A minibinder against the receiver domain of a Herbaspirillum response regulator

A tryptophan, with its broad indole ring, was the most distinctive residue of the site examined here. It lay on a helical face of the target, beside a phenylalanine and among several charged side chains. The target came from a response regulator of an unclassified Herbaspirillum, a protein with a CheY-like receiver domain and a winged-helix DNA-binding domain, and the binder was a helical protein of 64 residues. Nothing here was measured: every structure and every effect on binding was predicted.

Target sequence: MKPPIILMIESNGEAIELARFALWRSNFHCILQWYDDADAASERLLHRRRAGPDRQLPRLVLLDPAMMENNGLEFIRAMRSGRATRNIPIVVFADADYPPAMNDLLDAGANEYLQKPEAADDYMQTLLDCVERWGRGRAARQA

Starting binder: MLEEFIELLKDPDLRKKVKENRNNDEKQAKLLLDAYLEKGGEGGYSKEFYIKFFALVAKEILKQ

In silico complex, binder last:
Amino acid sequence: MKPPIILMIESNGEAIELARFALWRSNFHCILQWYDDADAASERLLHRRRAGPDRQLPRLVLLDPAMMENNGLEFIRAMRSGRATRNIPIVVFADADYPPAMNDLLDAGANEYLQKPEAADDYMQTLLDCVERWGRGRAARQA
Amino acid sequence: MLEEFIELLKDPDLRKKVKENRNNDEKQAKLLLDAYLEKGGEGGYSKEFYIKFFALVAKEILKQ
Repeated sequence: MKPPIILMIESNGEAIELARFALWRSNFHCILQWYDDADAASERLLHRRRAGPDRQLPRLVLLDPAMMENNGLEFIRAMRSGRATRNIPIVVFADADYPPAMNDLLDAGANEYLQKPEAADDYMQTLLDCVERWGRGRAARQA
Repeated sequence: MLEEFIELLKDPDLRKKVKENRNNDEKQAKLLLDAYLEKGGEGGYSKEFYIKFFALVAKEILKQ
């Protein structure tokens, strides 16, 4: 069985390095995919089928709303409209000082809205808790 | 970058020096950063991030 893909849409490379470390330290078996370009992420998920031999969809999307126009509202709605993507968990992971958008994003279909802690240890723990909640899939929930 | 640090800390001499400097984050970071750059690593983050990140990685790899 292929490891689940955790896809992060995030422009801050330091946050990605901490995420890689947190997942490695926890021995969570996954592939972390990172996009620092919102258009590239949208194209991967929404707009085309790649001819590649194995284009596995993510088990979880972590979205920094600052990466997208209109806080990512249209992206979330588009994900919910697609048959292949409508059930993929989307967690909005916003900087602590990001303007309020939580109700609109949850109404559009985001599964959770979290603020990024400033301290690295808290950030890593918040990320791990999130990945445990959503990244193991439906079989893990039944257990 | 994490994988490069894991490989660097397989060197017993570097491991020893890093362990000996466990309570001096700046010196520990200098040892690891110098080794990283010598092996062709690329800079790109702040010095403060490298110090913090190196301490995290070293603590985890060397706790055995």

The tryptophan was the target's W24. In the starting model it was met by the binder's L2 and I6, from the first helix, and E60 and I61, from the fourth. The neighboring target ring, F21, was surrounded by binder residues L2, F53, L56, V57 and E60. Farther along, the binder's Y45 and F49 covered a patch formed by the target's G13, E14, E17 and L18. Each mutant was made from the best design so far, called the template, and compared with it.

The first mutant combined L to H at position 2, F to W at position 49 and E to K at position 60. The predicted outcome was a large loss of binding, and the template was retained. The mutant could not be placed reliably on the target, so its contacts were unknown. In the template, L2 lay against the target's F21 and W24, F49 against E14, E17 and L18, and E60 against F21, W24 and R25. A more polar ring at 2, a bulkier one at 49 and a positive charge near the target's R25 were all plausible causes.

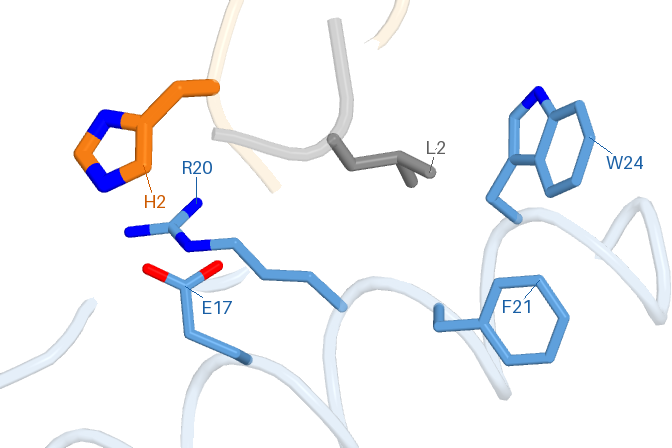
L to H at position 2, laid onto the template's pose near target E17, R20, F21 and W24, with the old side chain gray, the new one orange and target residues blue. In every panel, a dashed line is a polar contact in that particular model; only those that persist from model to model count as bonds in the text.

With M to S at position 1, K to D at position 52 and E to D at position 60, affinity was estimated to be lower than that of the template, which stayed in place. The binder's M1 had rested on the target's E17, while K52 only grazed A120. No dependable pose emerged for the mutant. Aspartate preserves the charge of glutamate but is a methylene shorter, so it may have fallen short of the target's rings and R25, although either companion mutation could also have been responsible.

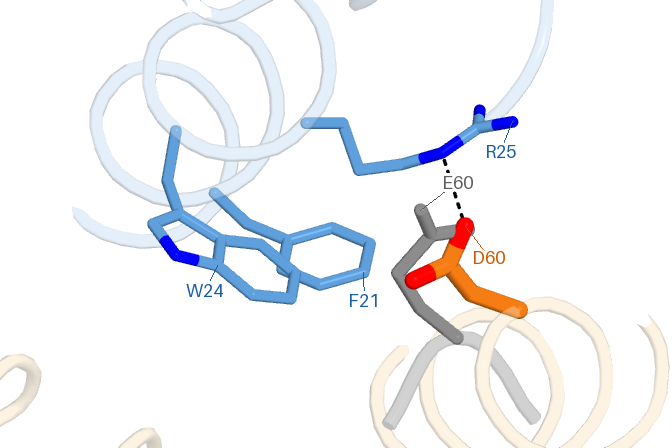
E to D at position 60, with target F21, W24 and R25.

Following M to R at position 1, Y to A at position 45 and F to N at position 49, predicted binding was greatly reduced, and the mutant was set aside. The binder's Y45 had lain over the target's G13, E14 and E17, hydrogen bonding to E17 and to the backbone of G13. Glycine leaves a helix surface open to the close approach of a flat ring. Removing both that ring and F49 probably uncovered this end of the site, though the mutant's position was too uncertain to show it.

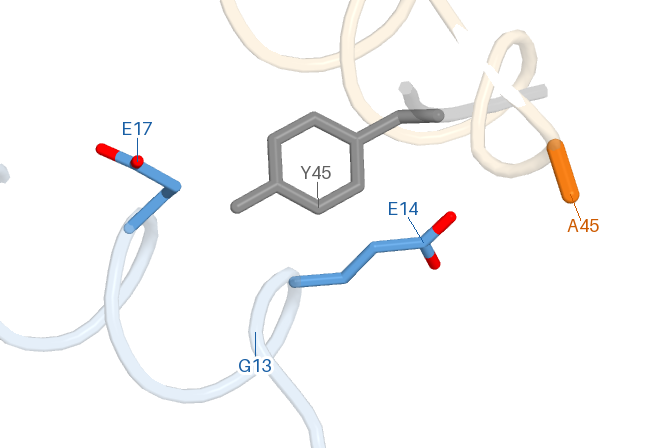
Y to A at position 45, laid onto the template's pose beside target G13, E14 and E17.

Applied to the template, E to D at position 3 and I to V at position 61 were predicted to favor binding, and both were carried forward. The smaller V61 still touched the target's W24, as isoleucine had. Neither acid at position 3 made a lasting contact with the target in these models, so the contacts did not explain the gain.

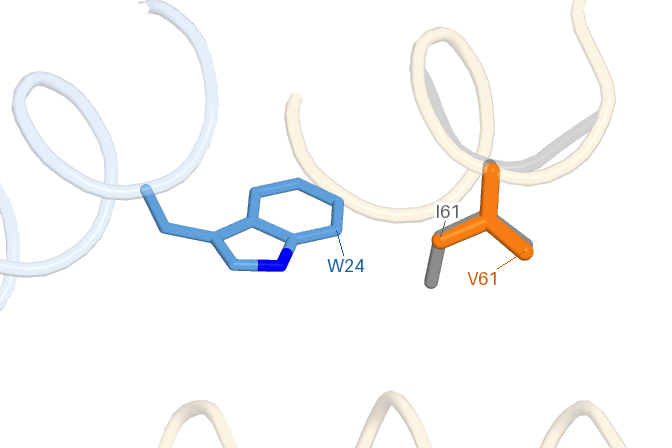
I to V at position 61, beside target W24.

Changing F to L at position 49, F to Y at position 53 and L to V at position 56 hurt predicted binding badly, and the template stood. These binder residues followed successive turns of the fourth helix, with F49 and F53 sharing the target's E17 and L18, and F53 and L56 sharing F21. The mutant had no well-defined pose. Its side chains were all chemically similar to the originals, which suggested that this strip depended on exact shape as well as hydrophobicity.

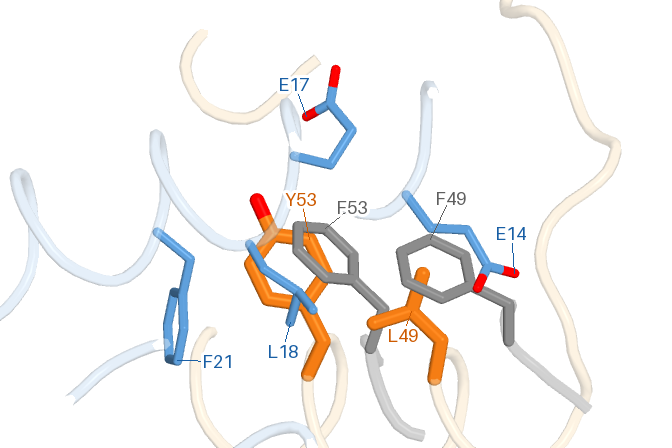
F to Y at position 53 and F to L at position 49, with target E14, E17, L18 and F21.

For F to G at position 5, the model expected binding to rise, and this mutant became the template. Neither side of the exchange involved a steady contact with the target. Nearby, however, the binder's D3 gained a salt bridge to the target's R20, while L2 lost touch with that arginine. Removing the ring may have let the start of the first helix settle differently and bring the opposite charges together.

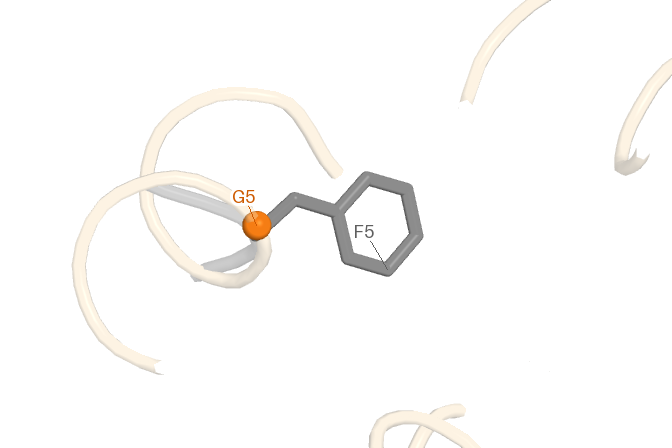
F to G at position 5, with no target residue close enough to be drawn.

The computed outcome of L to M at position 2, L to Y at position 56 and E to Q at position 60 was a large loss of binding, so none was kept. All three original side chains had bordered the target's F21, and the mutant found no convincing placement. Tyrosine added bulk, methionine replaced a branched chain with a flexible one, and glutamine removed the negative charge near the target's R25. Their separate effects could not be distinguished.

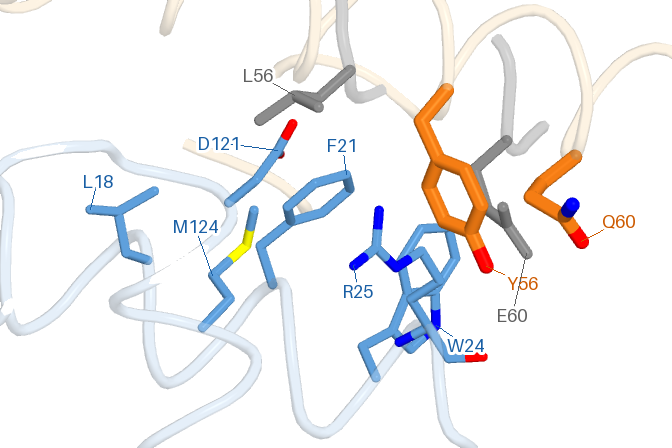
L to Y at position 56 and E to Q at position 60, with target L18, F21, W24, R25, D121 and M124.

For L to D at position 2 with L to I at position 56, affinity was estimated to be far lower than the template's, and the pair was dropped. The mutant's contacts were unresolved. A carboxylate is costly to strip of water, and would be a poor substitute for leucine against the target's F21 and W24. Isoleucine, which branches closer to the backbone, may also have fitted less well beside F21 and M124.

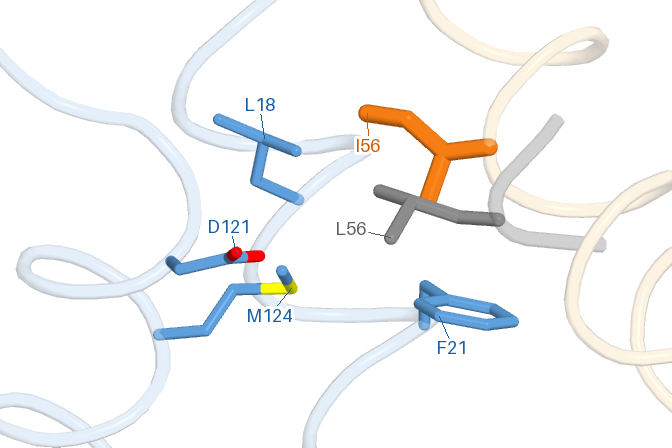
L to I at position 56, with target L18, F21, D121 and M124.

Following E to K at position 42, E to K at position 48 and K to M at position 52, predicted binding was enhanced, and all three entered the template. Where the binder's K52 had merely brushed the target's A120, M52 settled against both A120 and L18, as suits a long nonpolar side chain. The binder's L2 also regained contact with the target's R20. The new lysines made no persistent contacts, but the shift toward positive charge could have helped near an acidic surface, so methionine could not take sole credit.

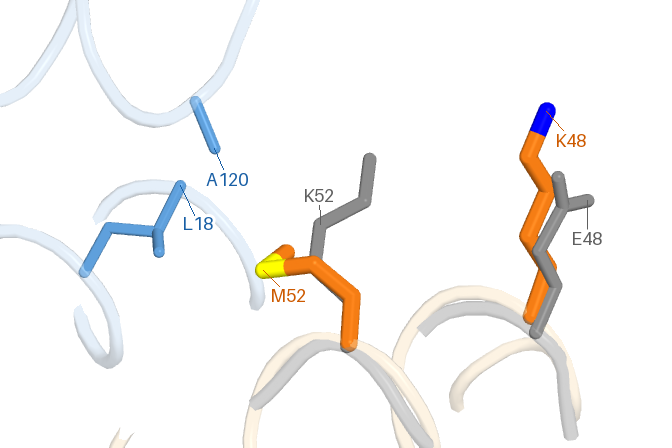
K to M at position 52 and E to K at position 48, with target L18 and A120.

Applied together, L to M at position 2, S to E at position 46 and F to N at position 53 strongly disfavored binding in the prediction, leaving the template unchanged. No trustworthy pose was obtained. The binder's F53 had spanned the target's E17, L18 and F21, a surface that a small polar asparagine could hardly cover. S46 had been just within reach of the target's E14, where a glutamate might have been repelled.

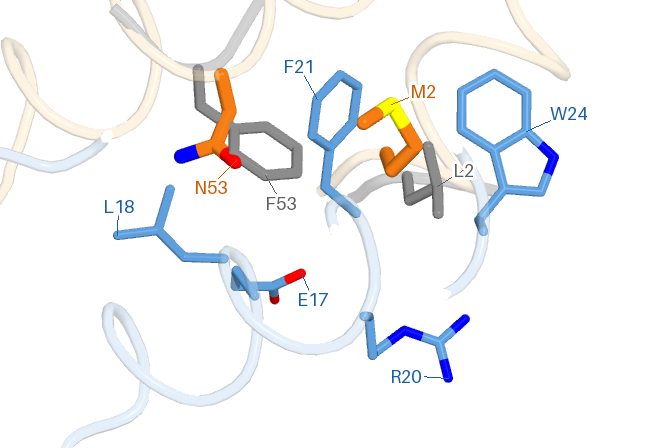
L to M at position 2 and F to N at position 53, laid onto the template's pose near target E17, L18, R20, F21 and W24.

The combination of I to L at position 6, F to L at position 53 and L to M at position 56 hurt computed binding and was not adopted. L6 preserved the contact with the target's W24, and M56 reached M124 as well as F21. L53, however, kept only F21 and gave up E17 and L18. The binder also lost the hydrogen bond from Y45 to the target's E17 and the contact of M52 with L18. Leucine appeared too small to bridge the middle of the site.

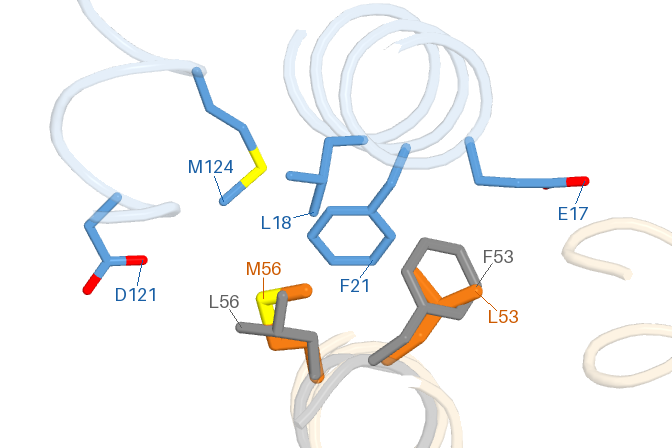
L to M at position 56 and F to L at position 53, with target E17, L18, F21, D121 and M124.

For Y to D at position 45 and E to M at position 60, the model expected binding to fall steeply, and the template was kept. The mutant's placement was uncertain. Aspartate would have set a negative charge beside the target's E14 and E17 in place of a hydrogen-bonding ring. Methionine could in principle cover the target's F21 and W24, but offered no charge to complement R25.

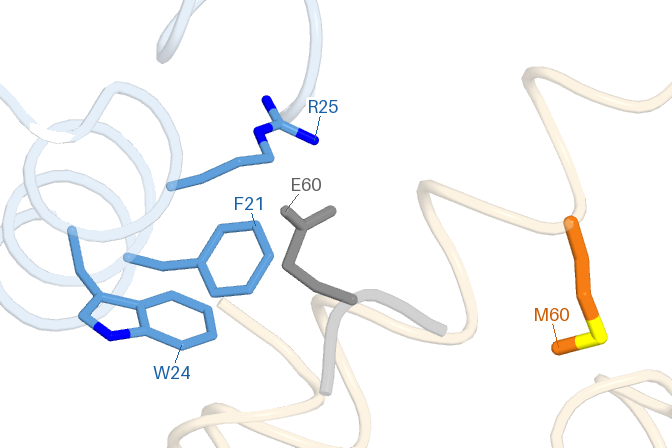
E to M at position 60, laid onto the template's pose beside target F21, W24 and R25.

The predicted outcome of Y to I at position 50 was a loss of binding, so tyrosine remained. Neither residue was in regular contact with the target. Hydrogen bonds involving backbone atoms appeared between the binder's L2 and the target's E17, and between the binder's S46 and the target's E14, but M52 parted from the target's L18. Y50 may have helped to hold the fourth helix in position from outside the interface.

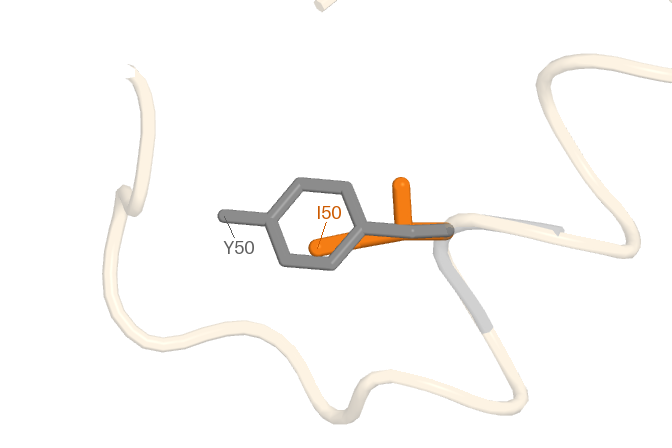
Y to I at position 50, with no target residue near enough to be drawn.

With L to Y at position 56 and E to F at position 60, affinity was estimated to be far below that of the template, and both were discarded. Y56 kept the contact with the target's F21, reached M124 and D121, and hydrogen bonded to D121. F60 met the same F21, W24 and R25 as glutamate had, while the binder's M52 again lost the target's L18. The added contacts did not account for the result, though crowding by the rings or the missing charge near R25 might have.

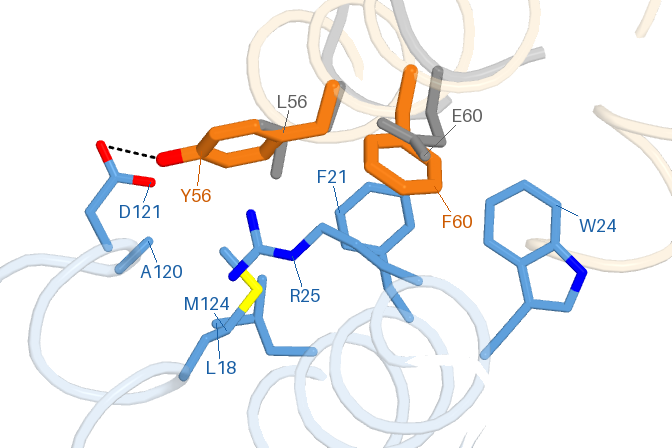
L to Y at position 56 and E to F at position 60, with target L18, F21, W24, R25, A120, D121 and M124.

Following I to L at position 6, D to P at position 25 and G to M at position 43, modelled binding was enhanced, and this mutant became the template. L6 lay against the target's W24 as I6 had, the binder's P25 and M43 made no steady target contact, and L2 moved off the target's R20. The contacts gave no clear reason for the gain. An effect on the binder's own fold was possible, since proline restricts the backbone and leucine favors helices.

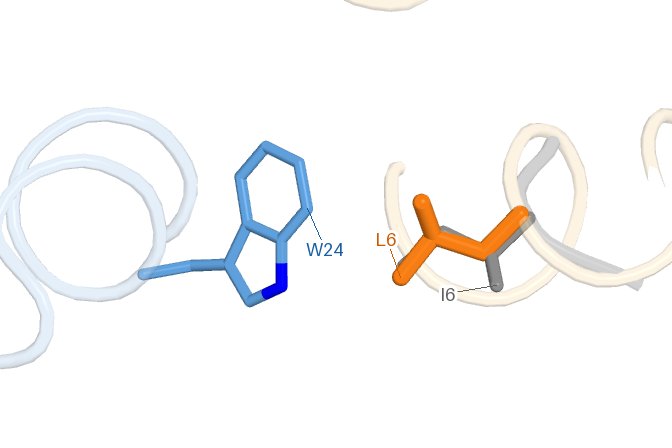
I to L at position 6, beside target W24.

Applied alone, F to Y at position 49 was predicted to disfavor binding strongly, and phenylalanine was retained. F49 had covered the target's E14, E17 and L18, whereas Y49 touched only E14 and hydrogen bonded to its backbone. The binder's Y45 gained a bond to the backbone of the target's G13 but lost its bond to E17. Satisfying the added hydroxyl apparently drew the ring away from its seat. Together with the mutants containing W, N or L here, this suggested a close fit for phenylalanine.

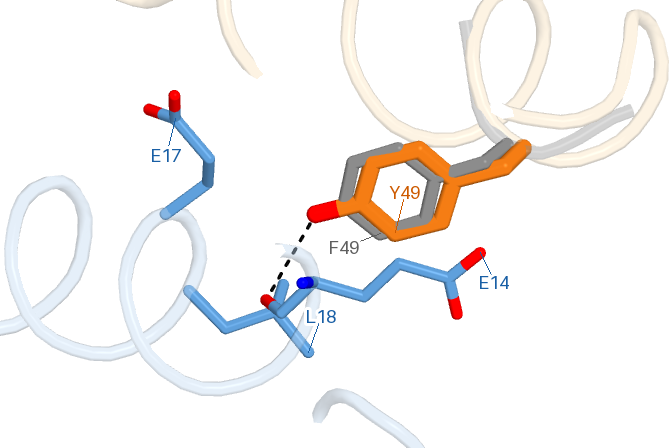
F to Y at position 49, with target E14, E17 and L18.

The best design overall was therefore the template carrying D3, G5, L6, P25, K42, M43, K48, M52 and V61. It was predicted to bind far better than the starting binder, with a confidently modelled interface.

Final binder: MLDEGLELLKDPDLRKKVKENRNNPEKQAKLLLDAYLEKGGKMGYSKKFYIMFFALVAKEVLKQ

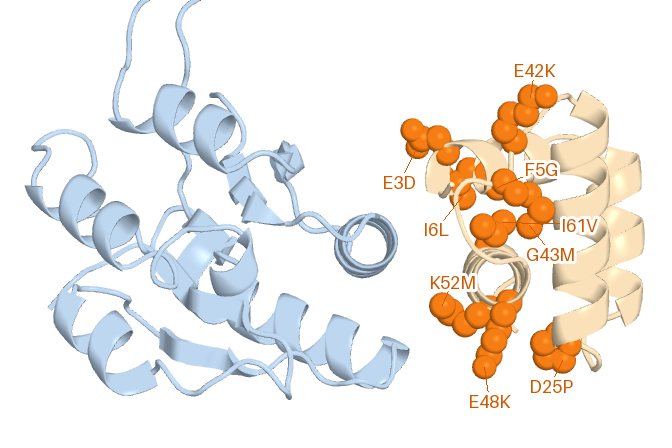
The whole final complex, with the target pale blue, the binder pale orange and the side chains that differ from the start as orange spheres.

The predictions favored a binder that enclosed the target's F21 and W24 with aliphatic side chains, namely L2, L6, L56, V57 and V61, and continued that cover across L18 with F49, F53 and M52. Polar partners belonged at the edges: Y45 hydrogen bonded to the target's E17, D3 paired with R20, and E60 lay across the rings toward R25. Positions 6 and 61 accepted similar aliphatic residues, and positions outside the interface, such as 5 and 50, also mattered.

The clearest thing to avoid was a hydroxyl on the ring at position 49. Every mutant that replaced L2, Y45, F53, L56 or E60 also had weaker predicted binding, although those mutations always came in combination. On that evidence, the predictions favored keeping these side chains, keeping acids away from the target's E14 and E17, and preserving the nonpolar fit over L18 and F21 even where a substitution offered a new hydrogen bond.